A tryptophan on a helix is the landmark of this site on a DOMON-like domain-containing protein from Betaproteobacteria. A glutamate follows it in the chain, and nearby strands and loops complete the surface facing the binder, a nanobody. All structures here are modelled, and computation, not experiment, decides whether a replacement strengthens, weakens or maintains binding.

Target sequence: MFPFEFIRSLRPHPATPAPVVRSIEAHAERRADGALELAWCLRGDMARLLIPEPGTPECTDGLWEHSCFEAFVGVVGDAAYREFNFSPSGQWASYAFANYRQREEGPVDFSPPKIVARRFAGRLEMEAVIASADLPPMAAKARLQMALAAVVEAADTVDGCHSYWALQHPAARPDFHHRDGFTLELPPPSSSSPSTPA

Starting nanobody: QVQLQESGGGLVQPGGSLRLSCAASGFTFSKLALRWYRQAPGEEREFVAFISVSGRDINYADSVKGRFTISRDNGKNTLYLQMNSLKPEDTAVYFCVALDEDHFQSWGQGTQVTVSS

In silico complex, binder last:
């Protein structure tokens, strides 16, 4: 249900080329209830990649240490943002930032995202759903500004053990937090509430 | 910038043991995810072992599982690889690799391990 124009190709950072990975395509969409739907499709020589095995879903720091998929969600015109990390194992981590790499003070309770990973001979498909309440606080008509990213760990390599993939790489080294990399804008969700007759 | 220096390589007979060390400087060692890779002549570098920032998540390549042990000593800023029951197939240059949460990836210069009678 995703027209071709809504699918984005991630690019490997020039400092971390990854010829064993053919492509990573990603998608983000707001649901009518405000939830954020995310998907990635990694294609390549899967035997040469280290993909976390299925495990018990739980909140775990350090997912960047292995292959994982990431979304950075801010509001257009606002410095605050949230980082969401998803492992093919079913583990996740969510973080709130008040500004570039500056964690928000105080705890933020994130609900577990819905995560699905499907493994095939030549690809890995990842899907995640983030509840509307877990997105940054925003006005009803606010637009989201997002980065989509992936970390891919190699089992063998010429060029390095990790490659970093994003919509755009604004810096000389991989930096998914850099706001100039939040190049995907999503409109506010479509209203279909019962108080708005068709 | 993390700087890494391996040591402990050398010539050993099949069935023998070696302990590799990797000294790290220029960053907070306790925040690094750490790996060993190796490269045999004419081959690409291949994964050997992983130890997480916390030290609780440890993984090995199937070819070394049960024979090699990775460990870290945050007090000495040192990563170790204990290699037991060595085989001629383990002959390679061994590299330590550090990765931090800011996606900085650093490789050591490597240390030669030769398993030969």

Numbering is sequential along each chain, not by an antibody scheme. Initially, the binder's three variable loops, CDR1 to CDR3, gather around target Trp64 and Glu65, while its framework lies along target residues 154 to 161. Each variant is compared with the best design so far, called the parent sequence.

## Variant 1: positions 35 and 104

With Arg35Thr in CDR1 and Phe104Tyr in CDR3, the nanobody is predicted to bind worse. Its Arg35 forms a salt bridge with target Glu153 and a hydrogen bond to the backbone of target Glu65, whereas the short, neutral threonine makes no lasting contact. Tyrosine rests against target Arg173 just as phenylalanine does, so losing the arginine is the likelier cause.

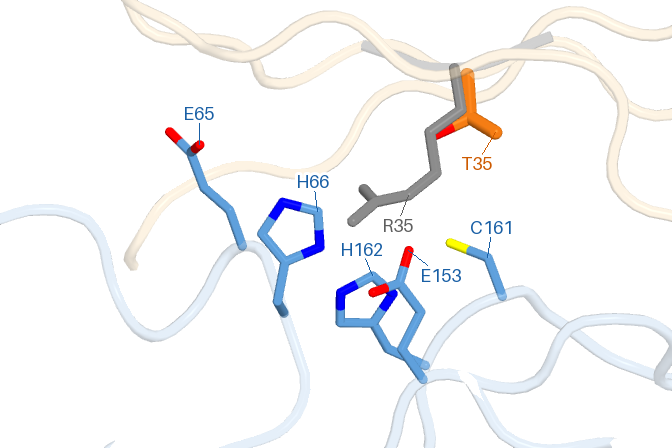
Arg35Thr, with the old side chain in gray, the new one in orange, and target residues including Glu65 and Glu153 in blue. Throughout, dashed lines are the polar contacts of just the one model drawn; the text follows the consensus of the predictions, so the two can differ.

## Variant 2: positions 33, 101 and 102

Ala33Ile in CDR1 joins Glu101Tyr and Asp102Gly in CDR3, and predicted affinity falls sharply. In the parent sequence, Ala33 and Glu101 lie against target Trp64, and Asp102 pairs with target Arg101. The variant cannot be placed reliably, so crowding around the tryptophan and a looser CDR3 are only possible explanations.

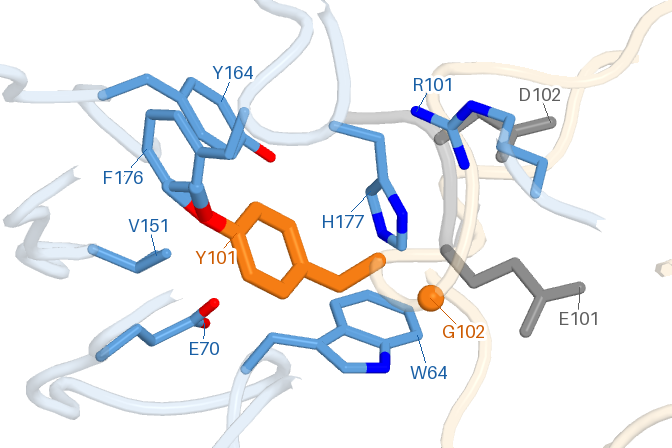
Glu101Tyr and Asp102Gly, with target residues including Trp64 and Arg101.

## Variant 3: positions 57, 99 and 100

Combining Asp57Glu in CDR2 with Leu99Asn and Asp100Tyr in CDR3 is predicted to be damaging. Binder Glu57 keeps the hydrogen bond to target His66, binder Asn99 stays against target His162 and adds a hydrogen bond to target Tyr164, and position 100 still only grazes target Trp64. However, binder Ala33, Val53 and Glu101 all lose their packing against that tryptophan. This may explain the result, though no single replacement can be blamed.

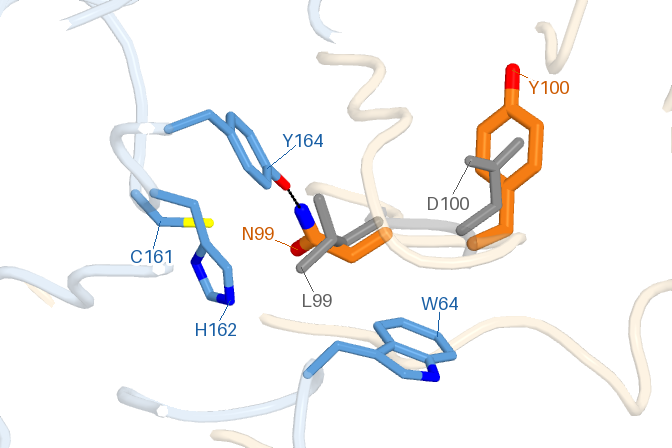
Leu99Asn and Asp100Tyr beside target Trp64, Cys161, His162 and Tyr164.

## Variant 4: positions 35, 57 and 99

The variant carrying Arg35His, Asp57His and Leu99Arg is predicted to bind far more weakly. No trustworthy arrangement of the complex emerges. Histidine is probably too short and too rarely charged to preserve the salt bridge to target Glu153, and arginine brings bulk and charge where leucine meets target His162.

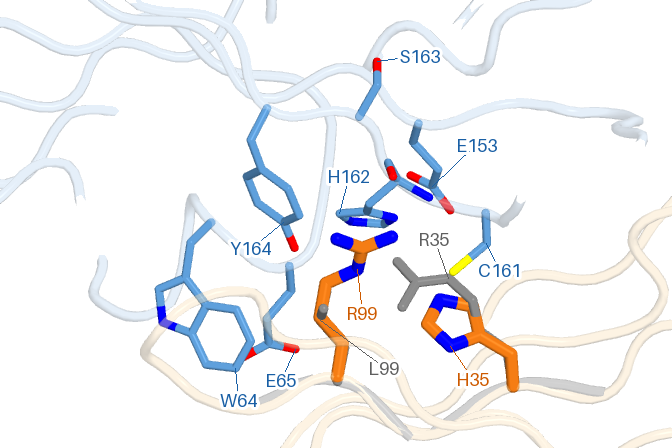
Leu99Arg and Arg35His overlaid on the parent's pose, with target Trp64, Glu65, Glu153 and His162.

## Variant 5: positions 57 and 105

Asp57Asn and the CDR3 replacement Gln105Leu are together predicted to be very damaging. Binder Gln105 hydrogen-bonds to the backbone of target Cys161 and His162, which a leucine side chain cannot do. Asparagine could in principle still bond to target His66, so suspicion falls on position 105, but the modelled complex is too uncertain to confirm it.

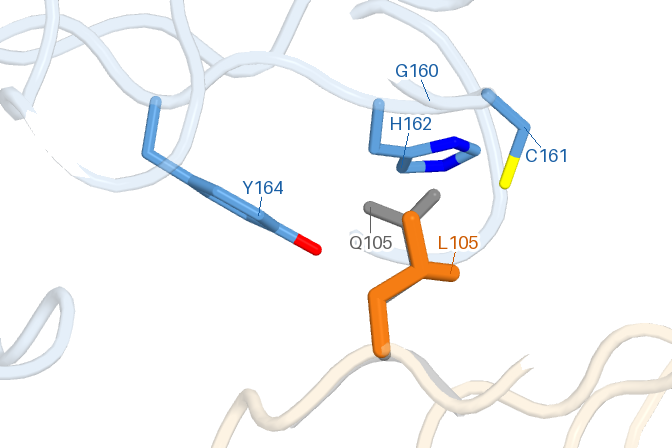
Gln105Leu superimposed on the parent's pose, near target Gly160, Cys161, His162 and Tyr164.

## Variant 6: positions 56, 58 and 103

With Arg56Gly and Ile58Thr in CDR2 and His103Tyr in CDR3, predicted affinity rises. Neither CDR2 position has a stable target contact before or after. Tyrosine keeps histidine's packing against target Tyr164, Pro174 and Phe176, reaches target Asp175 and hydrogen-bonds to target Glu70. A larger ring plausibly suits this aromatic patch, although the CDR2 replacements could contribute indirectly. All three enter the parent sequence.

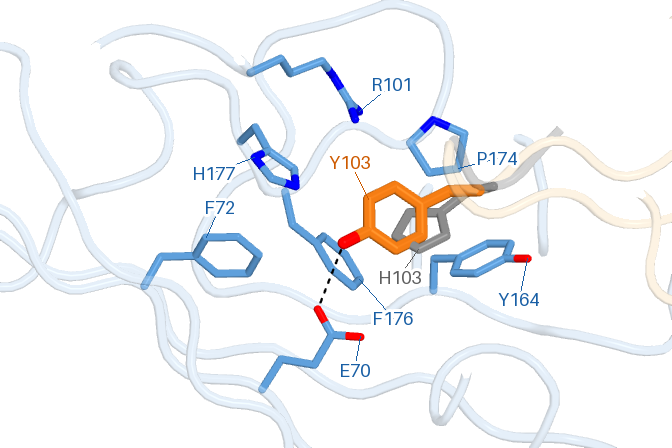
His103Tyr among target residues including Glu70, Tyr164, Pro174 and Phe176.

## Variant 7: positions 99, 100 and 103

Leu99Asn, Asp100Ser and the reversal Tyr103His are predicted to be tolerated, leaving binding about the same. The hydrogen bond to target Glu70 and the salt bridge to target Arg101 disappear. Meanwhile, binder Asn99 bonds to target Tyr164, and binder Arg35 to target His162. Gains and losses may cancel, and the parent sequence stays as it is.

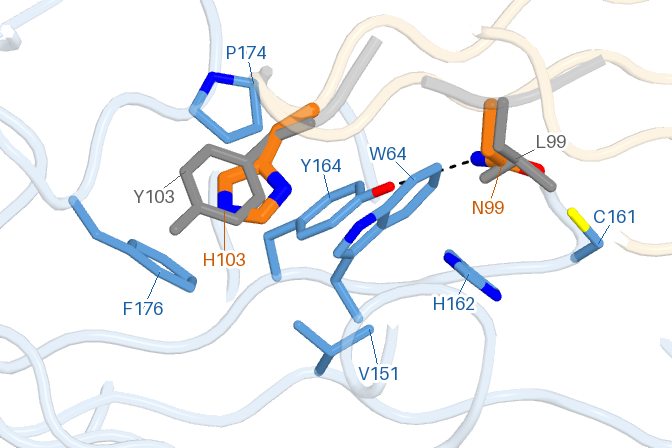
Tyr103His and Leu99Asn, with target His162, Tyr164, Pro174 and Phe176.

## Variant 8: positions 35 and 103

Pairing Arg35Thr with Tyr103Trp gives a nanobody predicted to bind much worse. It has no dependable placement on the target. Threonine again removes the charge that pairs with target Glu153, and tryptophan may be too bulky for the tyrosine's place, but their effects cannot be separated.

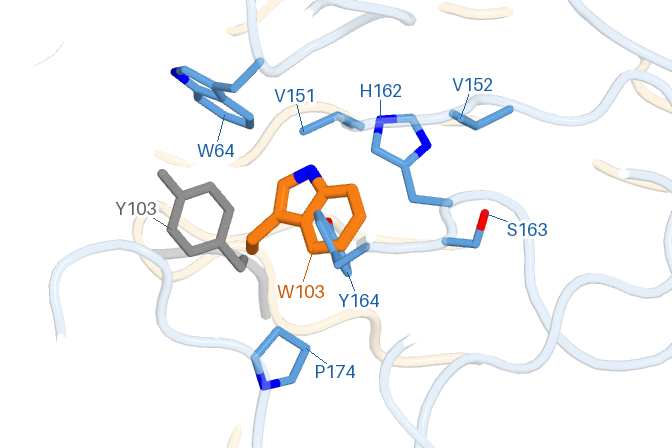
Tyr103Trp set onto the parent's pose, near target Trp64, Tyr164 and Pro174.

## Variant 9: positions 35, 103 and 105

After Arg35Glu, Tyr103Trp and Gln105Asn, predicted affinity falls steeply. Without a credible model of the complex, only general chemistry offers a guide. Glutamate would face the like charge of target Glu153, asparagine may fall short of the target backbone that glutamine reaches, and tryptophan again adds bulk.

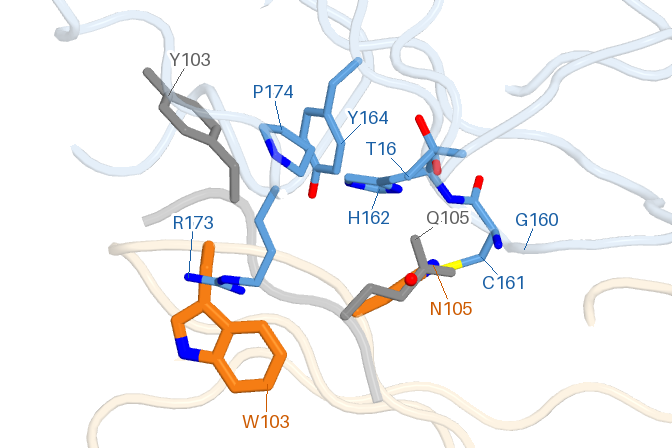
Tyr103Trp and Gln105Asn overlaid on the parent's pose, with target Cys161, His162, Tyr164 and Pro174.

## Variant 10: positions 33 and 99

The variant with Ala33Ser and Leu99Asn is predicted to bind more tightly. Serine retains alanine's fit against target Trp64 and Glu65 and adds a hydrogen bond to the glutamate. Asparagine trades contact with target Cys161 for a hydrogen bond to target Tyr164. Since Leu99Asn also appears in variants 3 and 7 without a net gain, the small hydroxyl side chain is an attractive but unproven explanation. Both replacements are carried forward.

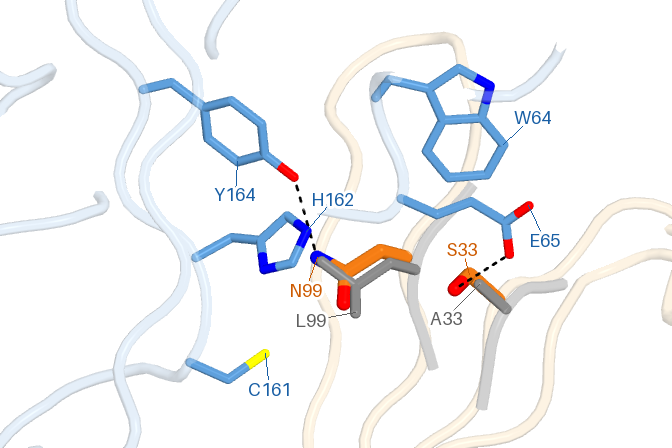
Leu99Asn and Ala33Ser beside target Trp64, Glu65, His162 and Tyr164.

## Variant 11: positions 31, 99 and 104

Lys31Arg in CDR1, the reversal Asn99Leu and Phe104Leu are jointly predicted to be advantageous. Binder Leu99 regains target Cys161 and gives up the bond to target Tyr164. Position 31 still only brushes target Trp64, and Leu104 touches target Arg173 more lightly than phenylalanine does.

Elsewhere, binder Glu44 picks up target Thr157, while binder Tyr103 gains target His177 and loses its bond to target Glu70. These mixed shifts do not clearly explain the improvement. This variant becomes the parent sequence.

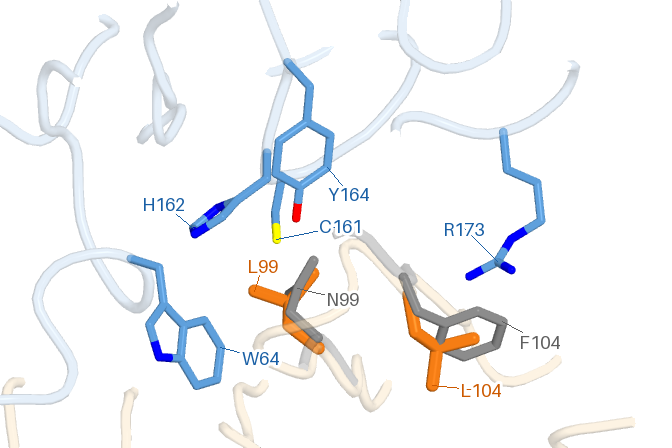
Asn99Leu and Phe104Leu, with target Cys161, His162, Tyr164 and Arg173.

## Variant 12: positions 50 and 99

With Phe50Leu in CDR2 and Leu99Ile, the nanobody is predicted to bind far worse. Its Phe50 spans target Glu65 and His66, but leucine reaches only the histidine. Isoleucine keeps the contacts of position 99 and adds target Trp64, while binder Tyr103 exchanges target His177 for the bond to target Glu70. Loss of the broad phenyl ring is a reasonable suspect, although isoleucine's branching near the backbone could also matter.

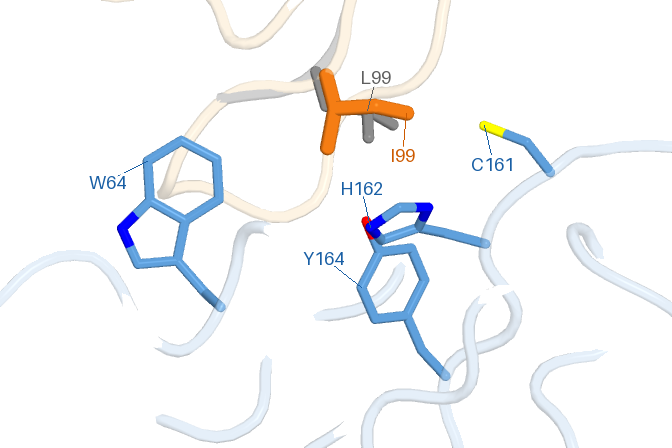
Leu99Ile among target Trp64, Cys161, His162 and Tyr164.

## Variant 13: positions 100 and 103

Asp100Glu comes with Tyr103Phe, and predicted affinity falls. Position 100 remains at the fringe of target Trp64. Phenylalanine keeps target Tyr164, Pro174 and Phe176 and gains target Val151, but loses target Asp175 and His177. The salt bridge from binder Asp102 to target Arg101 also goes. The tyrosine hydroxyl may help seat CDR3, though variant 7 suggests that both it and the salt bridge are dispensable in another setting.

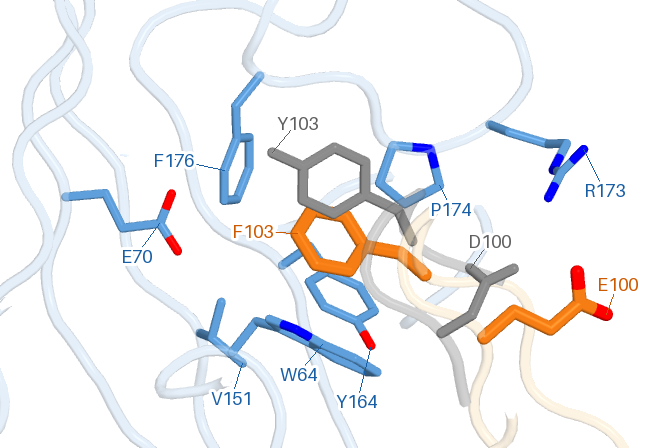
Tyr103Phe and Asp100Glu, with target Trp64, Val151, Tyr164 and Phe176.

## Variant 14: positions 33, 99 and 103

Ser33Pro, Leu99Gly and Tyr103Phe together are predicted to be severely damaging. How this variant would sit is unresolved. Proline removes the hydroxyl available to target Glu65 and constrains the backbone, glycine leaves no side chain to cover target Cys161 and His162, and phenylalanine may add to the cost.

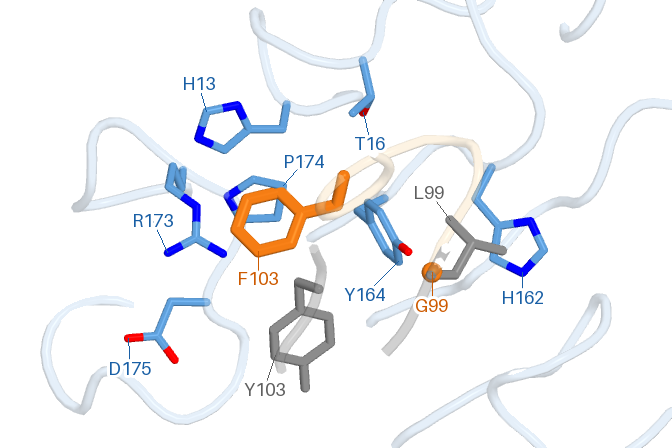
Tyr103Phe and Leu99Gly placed on the parent's pose, near target His162, Tyr164 and Pro174.

## Variant 15: positions 31, 33 and 35

A nanobody with Arg31Gly, Ser33Arg and Arg35Ile, all in CDR1, is predicted to bind much more weakly. Its contacts cannot be assigned with confidence. Arginine probably crowds the spot where serine meets target Trp64 and Glu65, and isoleucine cannot form a salt bridge with target Glu153.

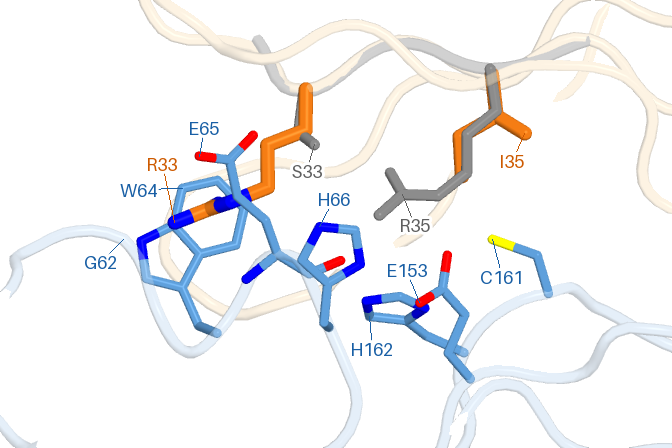
Ser33Arg and Arg35Ile superimposed on the parent's pose, with target Trp64, Glu65 and Glu153.

## The resulting design and the target's preferences

The best design is variant 11, which is predicted to bind far better than the start. It carries Lys31Arg, Ala33Ser, Arg56Gly, Ile58Thr, His103Tyr and Phe104Leu.

Final nanobody: QVQLQESGGGLVQPGGSLRLSCAASGFTFSRLSLRWYRQAPGEEREFVAFISVSGGDTNYADSVKGRFTISRDNGKNTLYLQMNSLKPEDTAVYFCVALDEDYLQSWGQGTQVTVSS

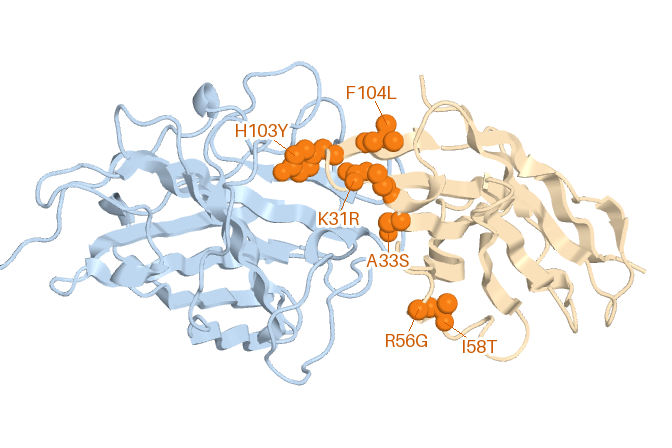
The whole final complex, with the target in pale blue, the binder in pale orange, and side chains that differ from the start as orange spheres.

Around target Trp64 and Glu65, the predictions favor a small residue at binder position 33, particularly serine, and an aromatic ring at 50, supported by binder Val53 and Glu101. They also favor arginine at 35, long enough to link target Glu153 with the backbone of target Glu65.

In CDR3, the favored residues are tyrosine at 103 for the patch around target Tyr164 and Phe176, and glutamine at 105 for hydrogen bonds to the target backbone. Binder position 99 accommodates leucine or asparagine, and Asp102 complements target Arg101. The binder's framework residues Tyr37, Glu44, Arg45, Phe47 and Trp107 hold target residues 154 to 161 in the model, though no variant tests them.

The predictions argue against removing the positive charge at binder position 35, putting bulk or proline at 33, shrinking 50 or giving up glutamine at 105. Tryptophan or phenylalanine at 103, and glycine, arginine or isoleucine at 99, also appear only in variants predicted to bind worse. Because every variant combines replacements, these preferences are inferences, firmest where the pattern recurs, as it does for binder Arg35.